# Substitutions in a nanobody against yeast ribosomal protein eL18B

The target was large ribosomal subunit protein eL18B from Saccharomyces cerevisiae.

Target sequence: GIDHTSKQHKRSGHRTAPKSDNVYLKLLVKLYTFLARRTDAPFNKVVLKALFLSKINRPPVSVSRIARALKQEGAANKTVVVVGTVTDDARIFEFPKTTVAALRFTAGARAKIVKAGGECITLDQLAVRAPKGQNTLILRGPRNSREAVRHFGMGPHKGKAPRILSTGRKFERARGRRRSKGFKV

Starting nanobody: QVQLVESGGGLVQPGGSLRLSCAASGRSFRYTTMNWVRQPPGKGLEWVSGILPGFGVTTYADSVEGRFTIIRDNDKKMVYLQMTSLKTEDTAVYYCARTSPDDGELEYEGQGTQVTVSS

Predicted complex (target, then binder):
Amino acid sequence: GIDHTSKQHKRSGHRTAPKSDNVYLKLLVKLYTFLARRTDAPFNKVVLKALFLSKINRPPVSVSRIARALKQEGAANKTVVVVGTVTDDARIFEFPKTTVAALRFTAGARAKIVKAGGECITLDQLAVRAPKGQNTLILRGPRNSREAVRHFGMGPHKGKAPRILSTGRKFERARGRRRSKGFKV
Amino acid sequence: QVQLVESGGGLVQPGGSLRLSCAASGRSFRYTTMNWVRQPPGKGLEWVSGILPGFGVTTYADSVEGRFTIIRDNDKKMVYLQMTSLKTEDTAVYYCARTSPDDGELEYEGQGTQVTVSS
Repeated sequence: GIDHTSKQHKRSGHRTAPKSDNVYLKLLVKLYTFLARRTDAPFNKVVLKALFLSKINRPPVSVSRIARALKQEGAANKTVVVVGTVTDDARIFEFPKTTVAALRFTAGARAKIVKAGGECITLDQLAVRAPKGQNTLILRGPRNSREAVRHFGMGPHKGKAPRILSTGRKFERARGRRRSKGFKV
Repeated sequence: QVQLVESGGGLVQPGGSLRLSCAASGRSFRYTTMNWVRQPPGKGLEWVSGILPGFGVTTYADSVEGRFTIIRDNDKKMVYLQMTSLKTEDTAVYYCARTSPDDGELEYEGQGTQVTVSS
């Protein structure tokens, strides 16, 4: 995954250091708080609110979602703003030329945007270019499509399946805990 | 690889001041968020301060806010930490670190500089 599962030995403090993502977010919050005070533009307040969201509430936005949004009337020349991660989508091979501002870009997403002639910028670079957020389109990823949401509201009368932690055949076996046949703790 | 070289540490009495320097080499310093972290004796690393490449936006850990100032000079590729009102709790090895543009983790390349605050 994208978790930090492997670190070079010579990066002496990397494994014990605070995550810089939190630190960078603090810097961006301070920047957009400043902008929200100094401008009357609601855009800066929207970005600021999004920066406070937890990672679950900032789901990734695929390049295909960006492309779909740019097909809407009046959107073709707007800078796309994602408060979160922009991910690649191998199902599309045509991507419109656009400037995308985000917290992070995956390598595939960056490559596809640049190959289309577009530009990947940071949110602090966006603040320099559009301090009032003019000519921008803010996108948010799908919040209700993740697996955990399928299990919200679970109960005997809710019609929801429990979350399965594993797909292995031993997990949640119906034949259960008989001493001769089953897991025993 | 970016090489970061810290300097300016030393022995100082409580209430004193020091200015740490970090010389960066390599590409992209102008566009990179820079940080100071420290490792007190027998403890893990703790983040001290960070500075965005633009707007002069800075932030600080609660324990140092109001006493420390982070400064960058993009032309000289330098980051400084001006420390005042030093306390014995500020004793640590101080490291300069850049924020990785790919995953947001702090990257350390230098040996650090020792700051010792004692009477």

Every structure and binding effect described here was predicted by computation, not measured.

## Design 1: L52D, F55S, T99Q

L52D with F55S and T99Q: a worse binder, by prediction. Binder L52 had rested against target Y24, L27 and L31, and binder F55 against target L31, A127 and V128, while T99 had no stable partner. The variant could not be placed reliably. Offering a charge and a small hydroxyl to that greasy helical surface was a plausible cause, although the substitutions were not separated.

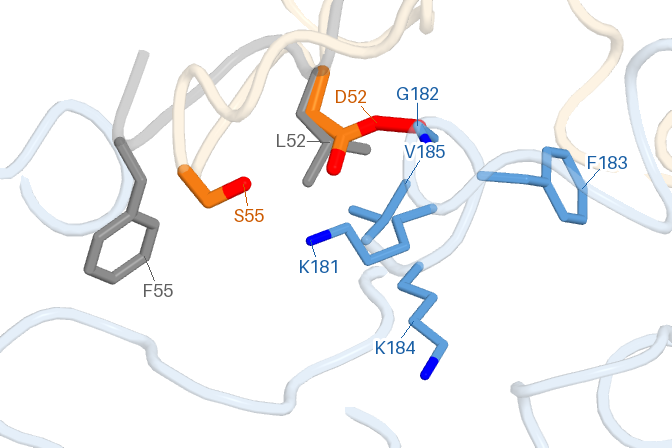
L52D and F55S near target K181 to V185, with the old binder overlaid on the new pose, old side chains gray, new ones orange and target residues blue. In every panel, a dashed line is a polar contact in that particular model; the text follows the consensus of the predictions, so the two can differ.

## Design 2: T58Y, T59W, E105T

Engineered into the incumbent, still the starting nanobody, T58Y, T59W and E105T loosened predicted binding. Binder T58 and E105 had made backbone hydrogen bonds to target K30 and S20 respectively, and binder T59 had touched target L27. No dependable pose emerged, so crowding by the adjacent aromatics was only a guess.

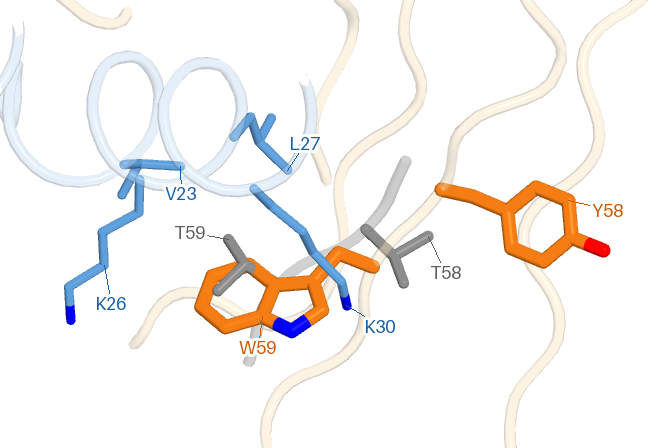
T58Y and T59W beside target V23, K26, L27 and K30.

## Design 3: D102Y

Applied to the starting binder, D102Y was predicted to be neutral. The aspartate had only grazed target R104, whereas the tyrosine lay against target R110 and hydrogen-bonded to it. The pose moved and binder F55 reached target L35, but the new contacts brought no net gain.

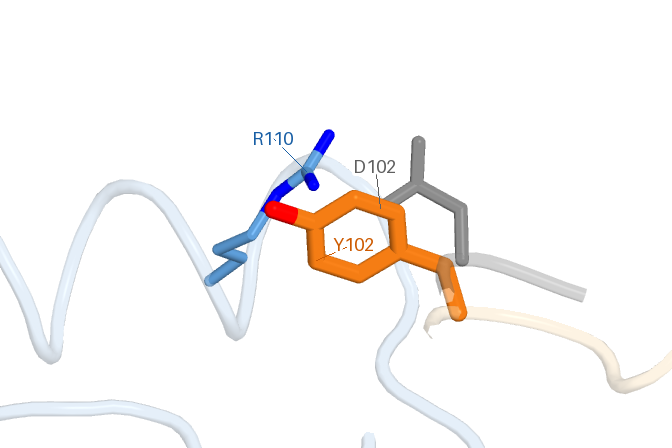
D102Y beside target R110, with the old binder overlaid on the new pose.

## Design 4: L52F

The change was L52F, and the modelled hold on the target became looser. Leucine had fitted among target Y24, L27 and L31; with phenylalanine, the pose was uncertain. Together with design 1, this suggested that the site needed the right shape as well as hydrophobicity.

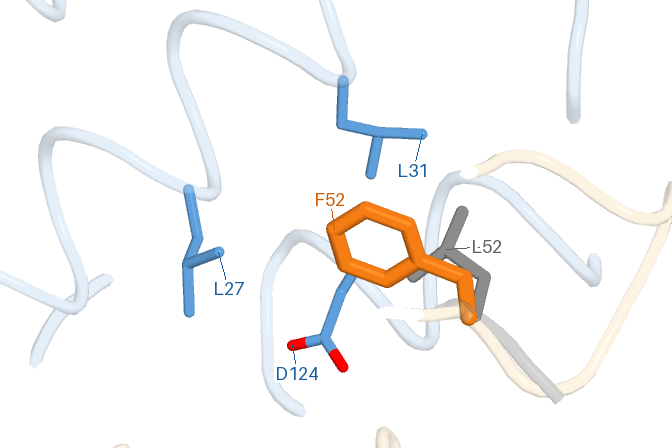
L52F near target L27, L31 and D124, with the old binder superposed on the new pose.

## Design 5: D103T

D103T: probably a neutral change, according to the calculation. Both side chains merely brushed target R104. Binder F55 picked up target F34 and L35 in a shifted pose, but the incumbent stayed.

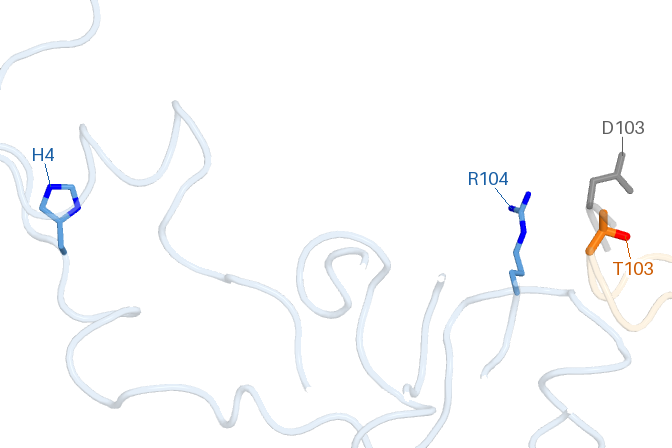
D103T with target H4 and R104.

## Design 6: T99H

Introduced into the incumbent, T99H left predicted binding about where it was. Threonine had no consistent contact to lose. The histidine variant lacked a trustworthy pose, so contacts could not explain the tie.

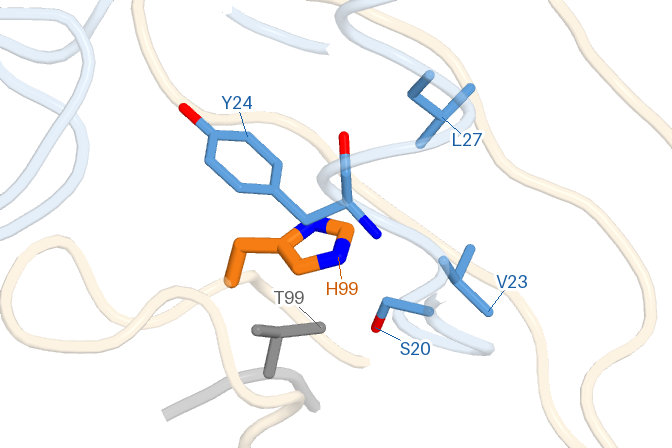
T99H near target S20, V23, Y24 and L27.

## Design 7: Y108N

Y108N was predicted to be neutral for binding. The tyrosine had leaned on target A17, and asparagine found no lasting partner. As the binder moved, its Y31 gained a backbone hydrogen bond to target Q125 and contact with V128, and its F55 met target F34, perhaps offsetting the loss.

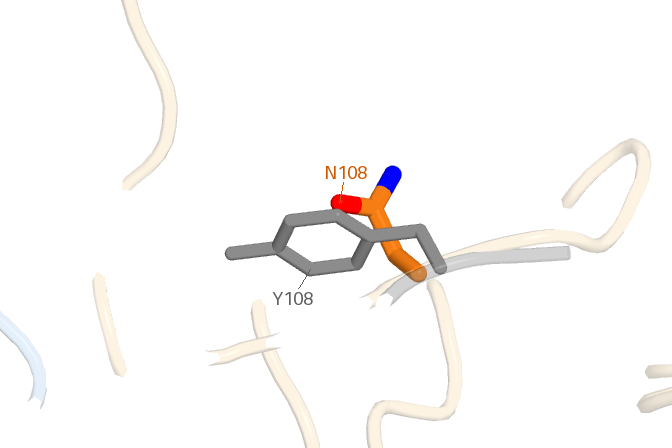
Y108N, with the old binder overlaid on the new pose and no target residue near enough to draw.

## Design 8: Y31N, T99H, E105S

With Y31N, T99H and E105S, the computed hold was neither tighter nor looser. Binder position 31 remained marginal, H99 settled against target Y24 and L27, and position 105 lost its backbone bond to target S20.

The pose shifted too. Binder T33 gained a backbone hydrogen bond to target D124, binder W47 reached target L27, binder F55 traded target V128 for F34, and binder V57 left target L31. Gains and losses apparently cancelled, and the starting nanobody remained the incumbent.

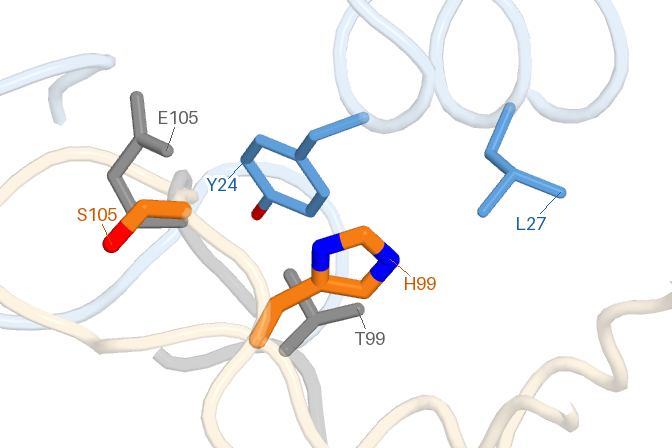
E105S and T99H with target Y24 and L27, the old binder superposed on the new pose.

## Design 9: V57F, G104H

V57F with G104H: a far better binder, by prediction. At binder position 57, valine had touched target L27 and L31, while phenylalanine covered L31 and F34. Binder G104 had offered just a backbone hydrogen bond to target S20. Histidine instead nestled against target Y24, L103 and R104, hydrogen-bonding to R104 and the L103 backbone.

An imidazole combines a flat packing face with polar nitrogens, which seemed to suit this junction of helix and loop. This comparison alone could not divide the credit, and both substitutions were carried forward.

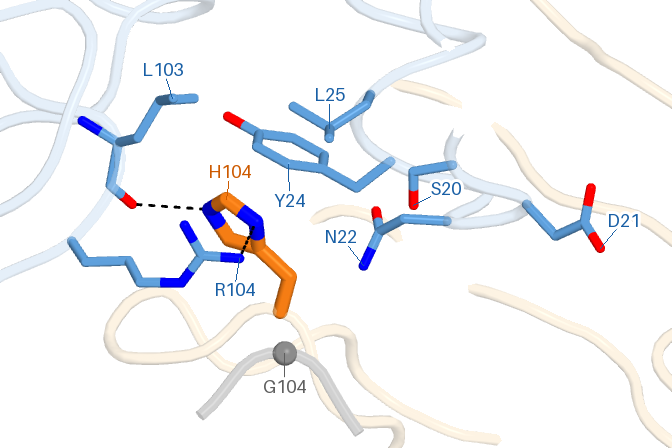
G104H among target S20, N22, Y24, L103 and R104.

## Design 10: G54T, D103T, E107L

Built into the new incumbent, G54T, D103T and E107L tightened predicted binding, and all were kept. Binder T54 packed against target V128, which glycine had scarcely reached. Position 103 still only skimmed target R104, and position 107 had no regular partner before or after.

Nearby, binder D102 gained packing on target F105 and a hydrogen bond to its backbone, while binder H104 bonded to target N22. The extra packing or a better-seated binder loop could have been responsible; no single substitution was isolated.

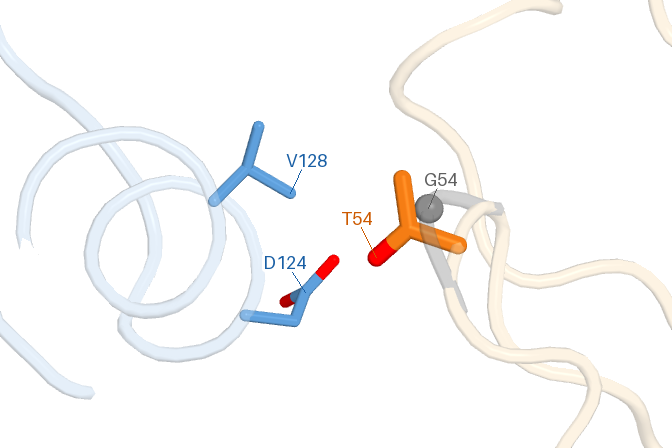
G54T beside target D124 and V128.

## Design 11: F55W, T99W

Applied to this binder, F55W and T99W were predicted to be neutral and were not retained. Binder W55 kept target L31, A127 and V128 and added F34 and L35. Binder T99 by now touched target Y24, and tryptophan added target S20.

Elsewhere, binder L45, R98 and P101 gained contacts with target P18, H14 and T122 respectively. However, binder Y31 left target Q125, binder L52 left target Y24, and binder D102 lost its bond to the target F105 backbone. The bulkier rings seemed only to redistribute the contacts.

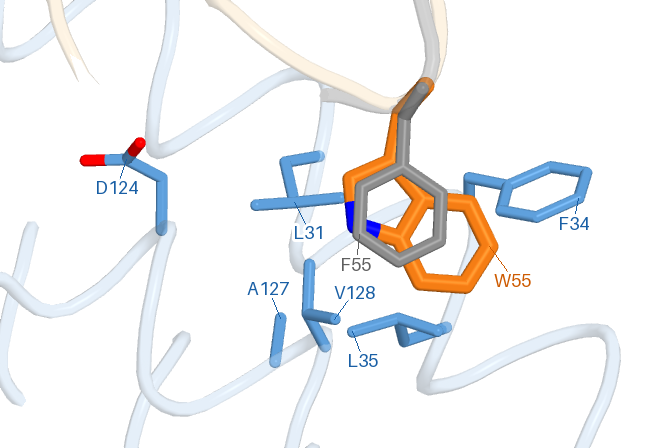
F55W among target L31, F34, L35, A127 and V128.

## Design 12: F57I

The change was F57I, and the predicted hold became slightly tighter, enough to replace the incumbent. Phenylalanine had lain against target K30, L31 and F34; isoleucine kept K30 and L31 and exchanged F34 for L27. Binder P53 lost target D124. A branched aliphatic side chain may have matched this helix face a little better.

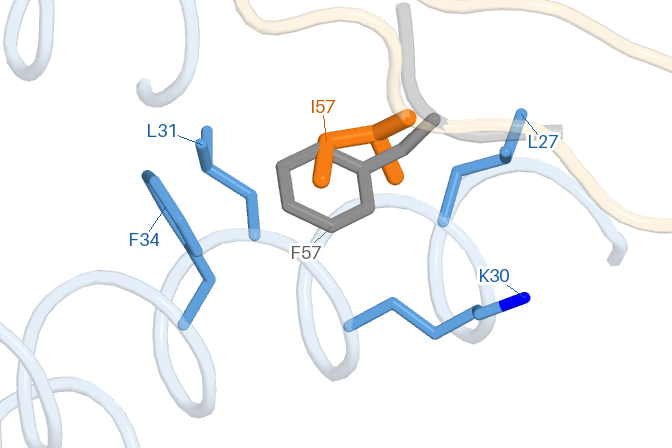
F57I against target L27, K30, L31 and F34.

## Design 13: H104G

H104G: a far worse binder, as computed. Glycine hardly reached target N22 and Y24, giving up the ring's packing and its hydrogen bonds to target N22, R104 and the L103 backbone. Binder I57 also lost target L27, and binder D102 its bond to target F105, although binder P53 regained target D124. This reversion isolated the histidine, suggesting that it had supplied much of the gain in design 9.

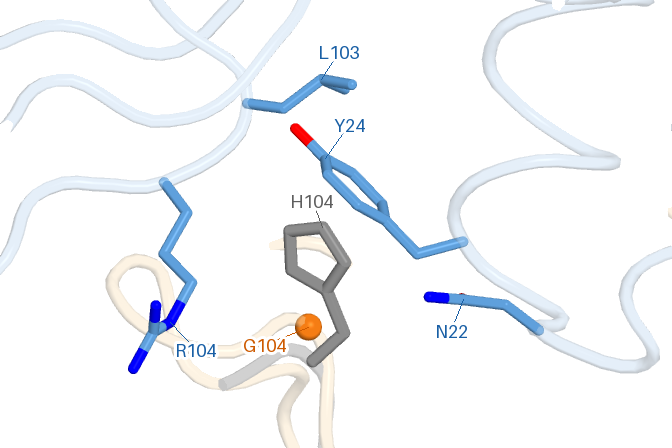
H104G with target N22, Y24, L103 and R104.

## Design 14: D102L

Placed in the incumbent, D102L weakened predicted binding. Aspartate had packed against target F105, hydrogen-bonded to its backbone and formed a salt bridge with target R110. Leucine simply rested on R110, and binder Y31 lost target Q125. That modest packing apparently could not repay the lost polar interactions.

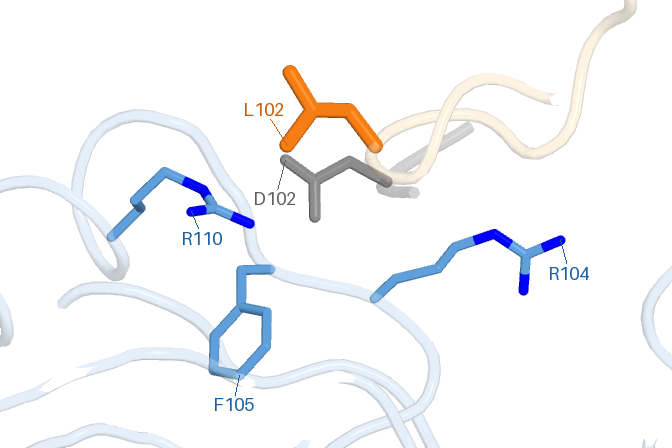
D102L beside target R104, F105 and R110.

## Design 15: T59I, T103D

Together, T59I and T103D were predicted to be detrimental. Binder I59 added target V23 to the existing L27 contact, while position 103 stayed at the fringe of target R104. Binder I57 slid from target L27 to F34, and binder P53 met target D124. Binder Y31 lost target Q125, and binder D102 its bond to the target F105 backbone. The cost may have been indirect, and either substitution could have caused it.

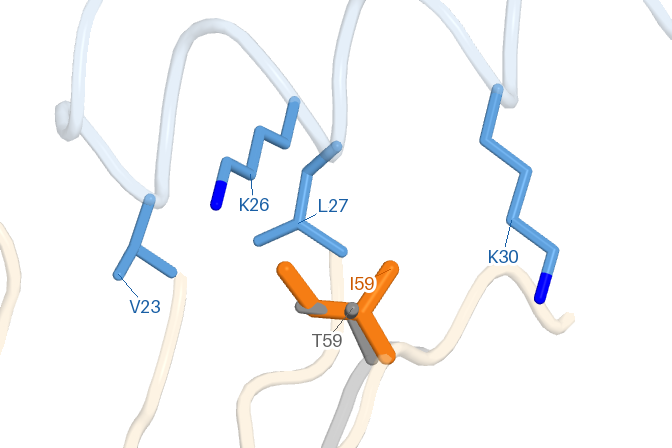
T59I near target V23, K26, L27 and K30.

## Design 16: P101N, D102W

With P101N and D102W, the modelled hold was about the same, and the incumbent stayed. Binder N101 packed against target T122, which proline had only brushed, and binder P53 regained target D124. Tryptophan gave up aspartate's hydrogen bond and salt bridge but spread across target F105, R110, C120 and T122. Its broad surface may have compensated where leucine's could not, possibly helped by N101.

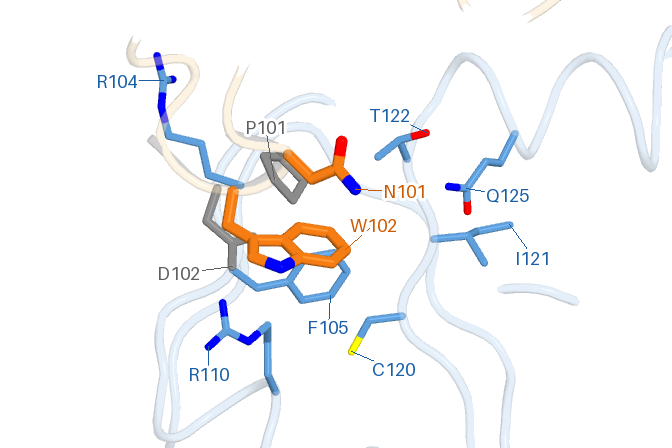
P101N and D102W with target F105, R110, C120 and T122.

## What the predictions favored

The best was design 12, carrying G54T, V57I, D103T, G104H and E107L. It had a confidently modelled interface and was predicted to bind far better than the start.

Final nanobody: QVQLVESGGGLVQPGGSLRLSCAASGRSFRYTTMNWVRQPPGKGLEWVSGILPTFGITTYADSVEGRFTIIRDNDKKMVYLQMTSLKTEDTAVYYCARTSPDTHELLYEGQGTQVTVSS

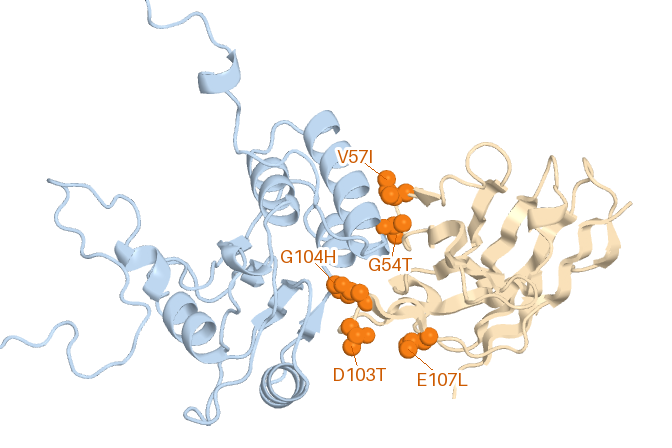
The final complex, with the target pale blue, the binder pale orange and side chains that differ from the start as orange spheres.

The predictions favored hydrophobic cover over the target's helical surface around Y24, L27, L31, F34 and V128. On the binder, that meant leucine at 52, an aromatic at 55 and, by a slight margin over phenylalanine, isoleucine at 57. Binder T54 and T59 added packing, and T58 a backbone hydrogen bond to target K30.

The clearest preference was histidine at binder 104, which packed and hydrogen-bonded between target N22, Y24, L103 and R104. Binder 102 was well served by aspartate facing target F105 and R110, with tryptophan tolerated alongside N101. Binder T103 and L107 came along without evidence of individual benefit.

The substitutions to avoid, by prediction, were glycine at 104, leucine at 102 and phenylalanine at 52. Polar replacements at 52 and 55 and larger residues at 58 and 59 also fared worse, though only tested in combinations. Extra contacts alone often left predicted binding unchanged.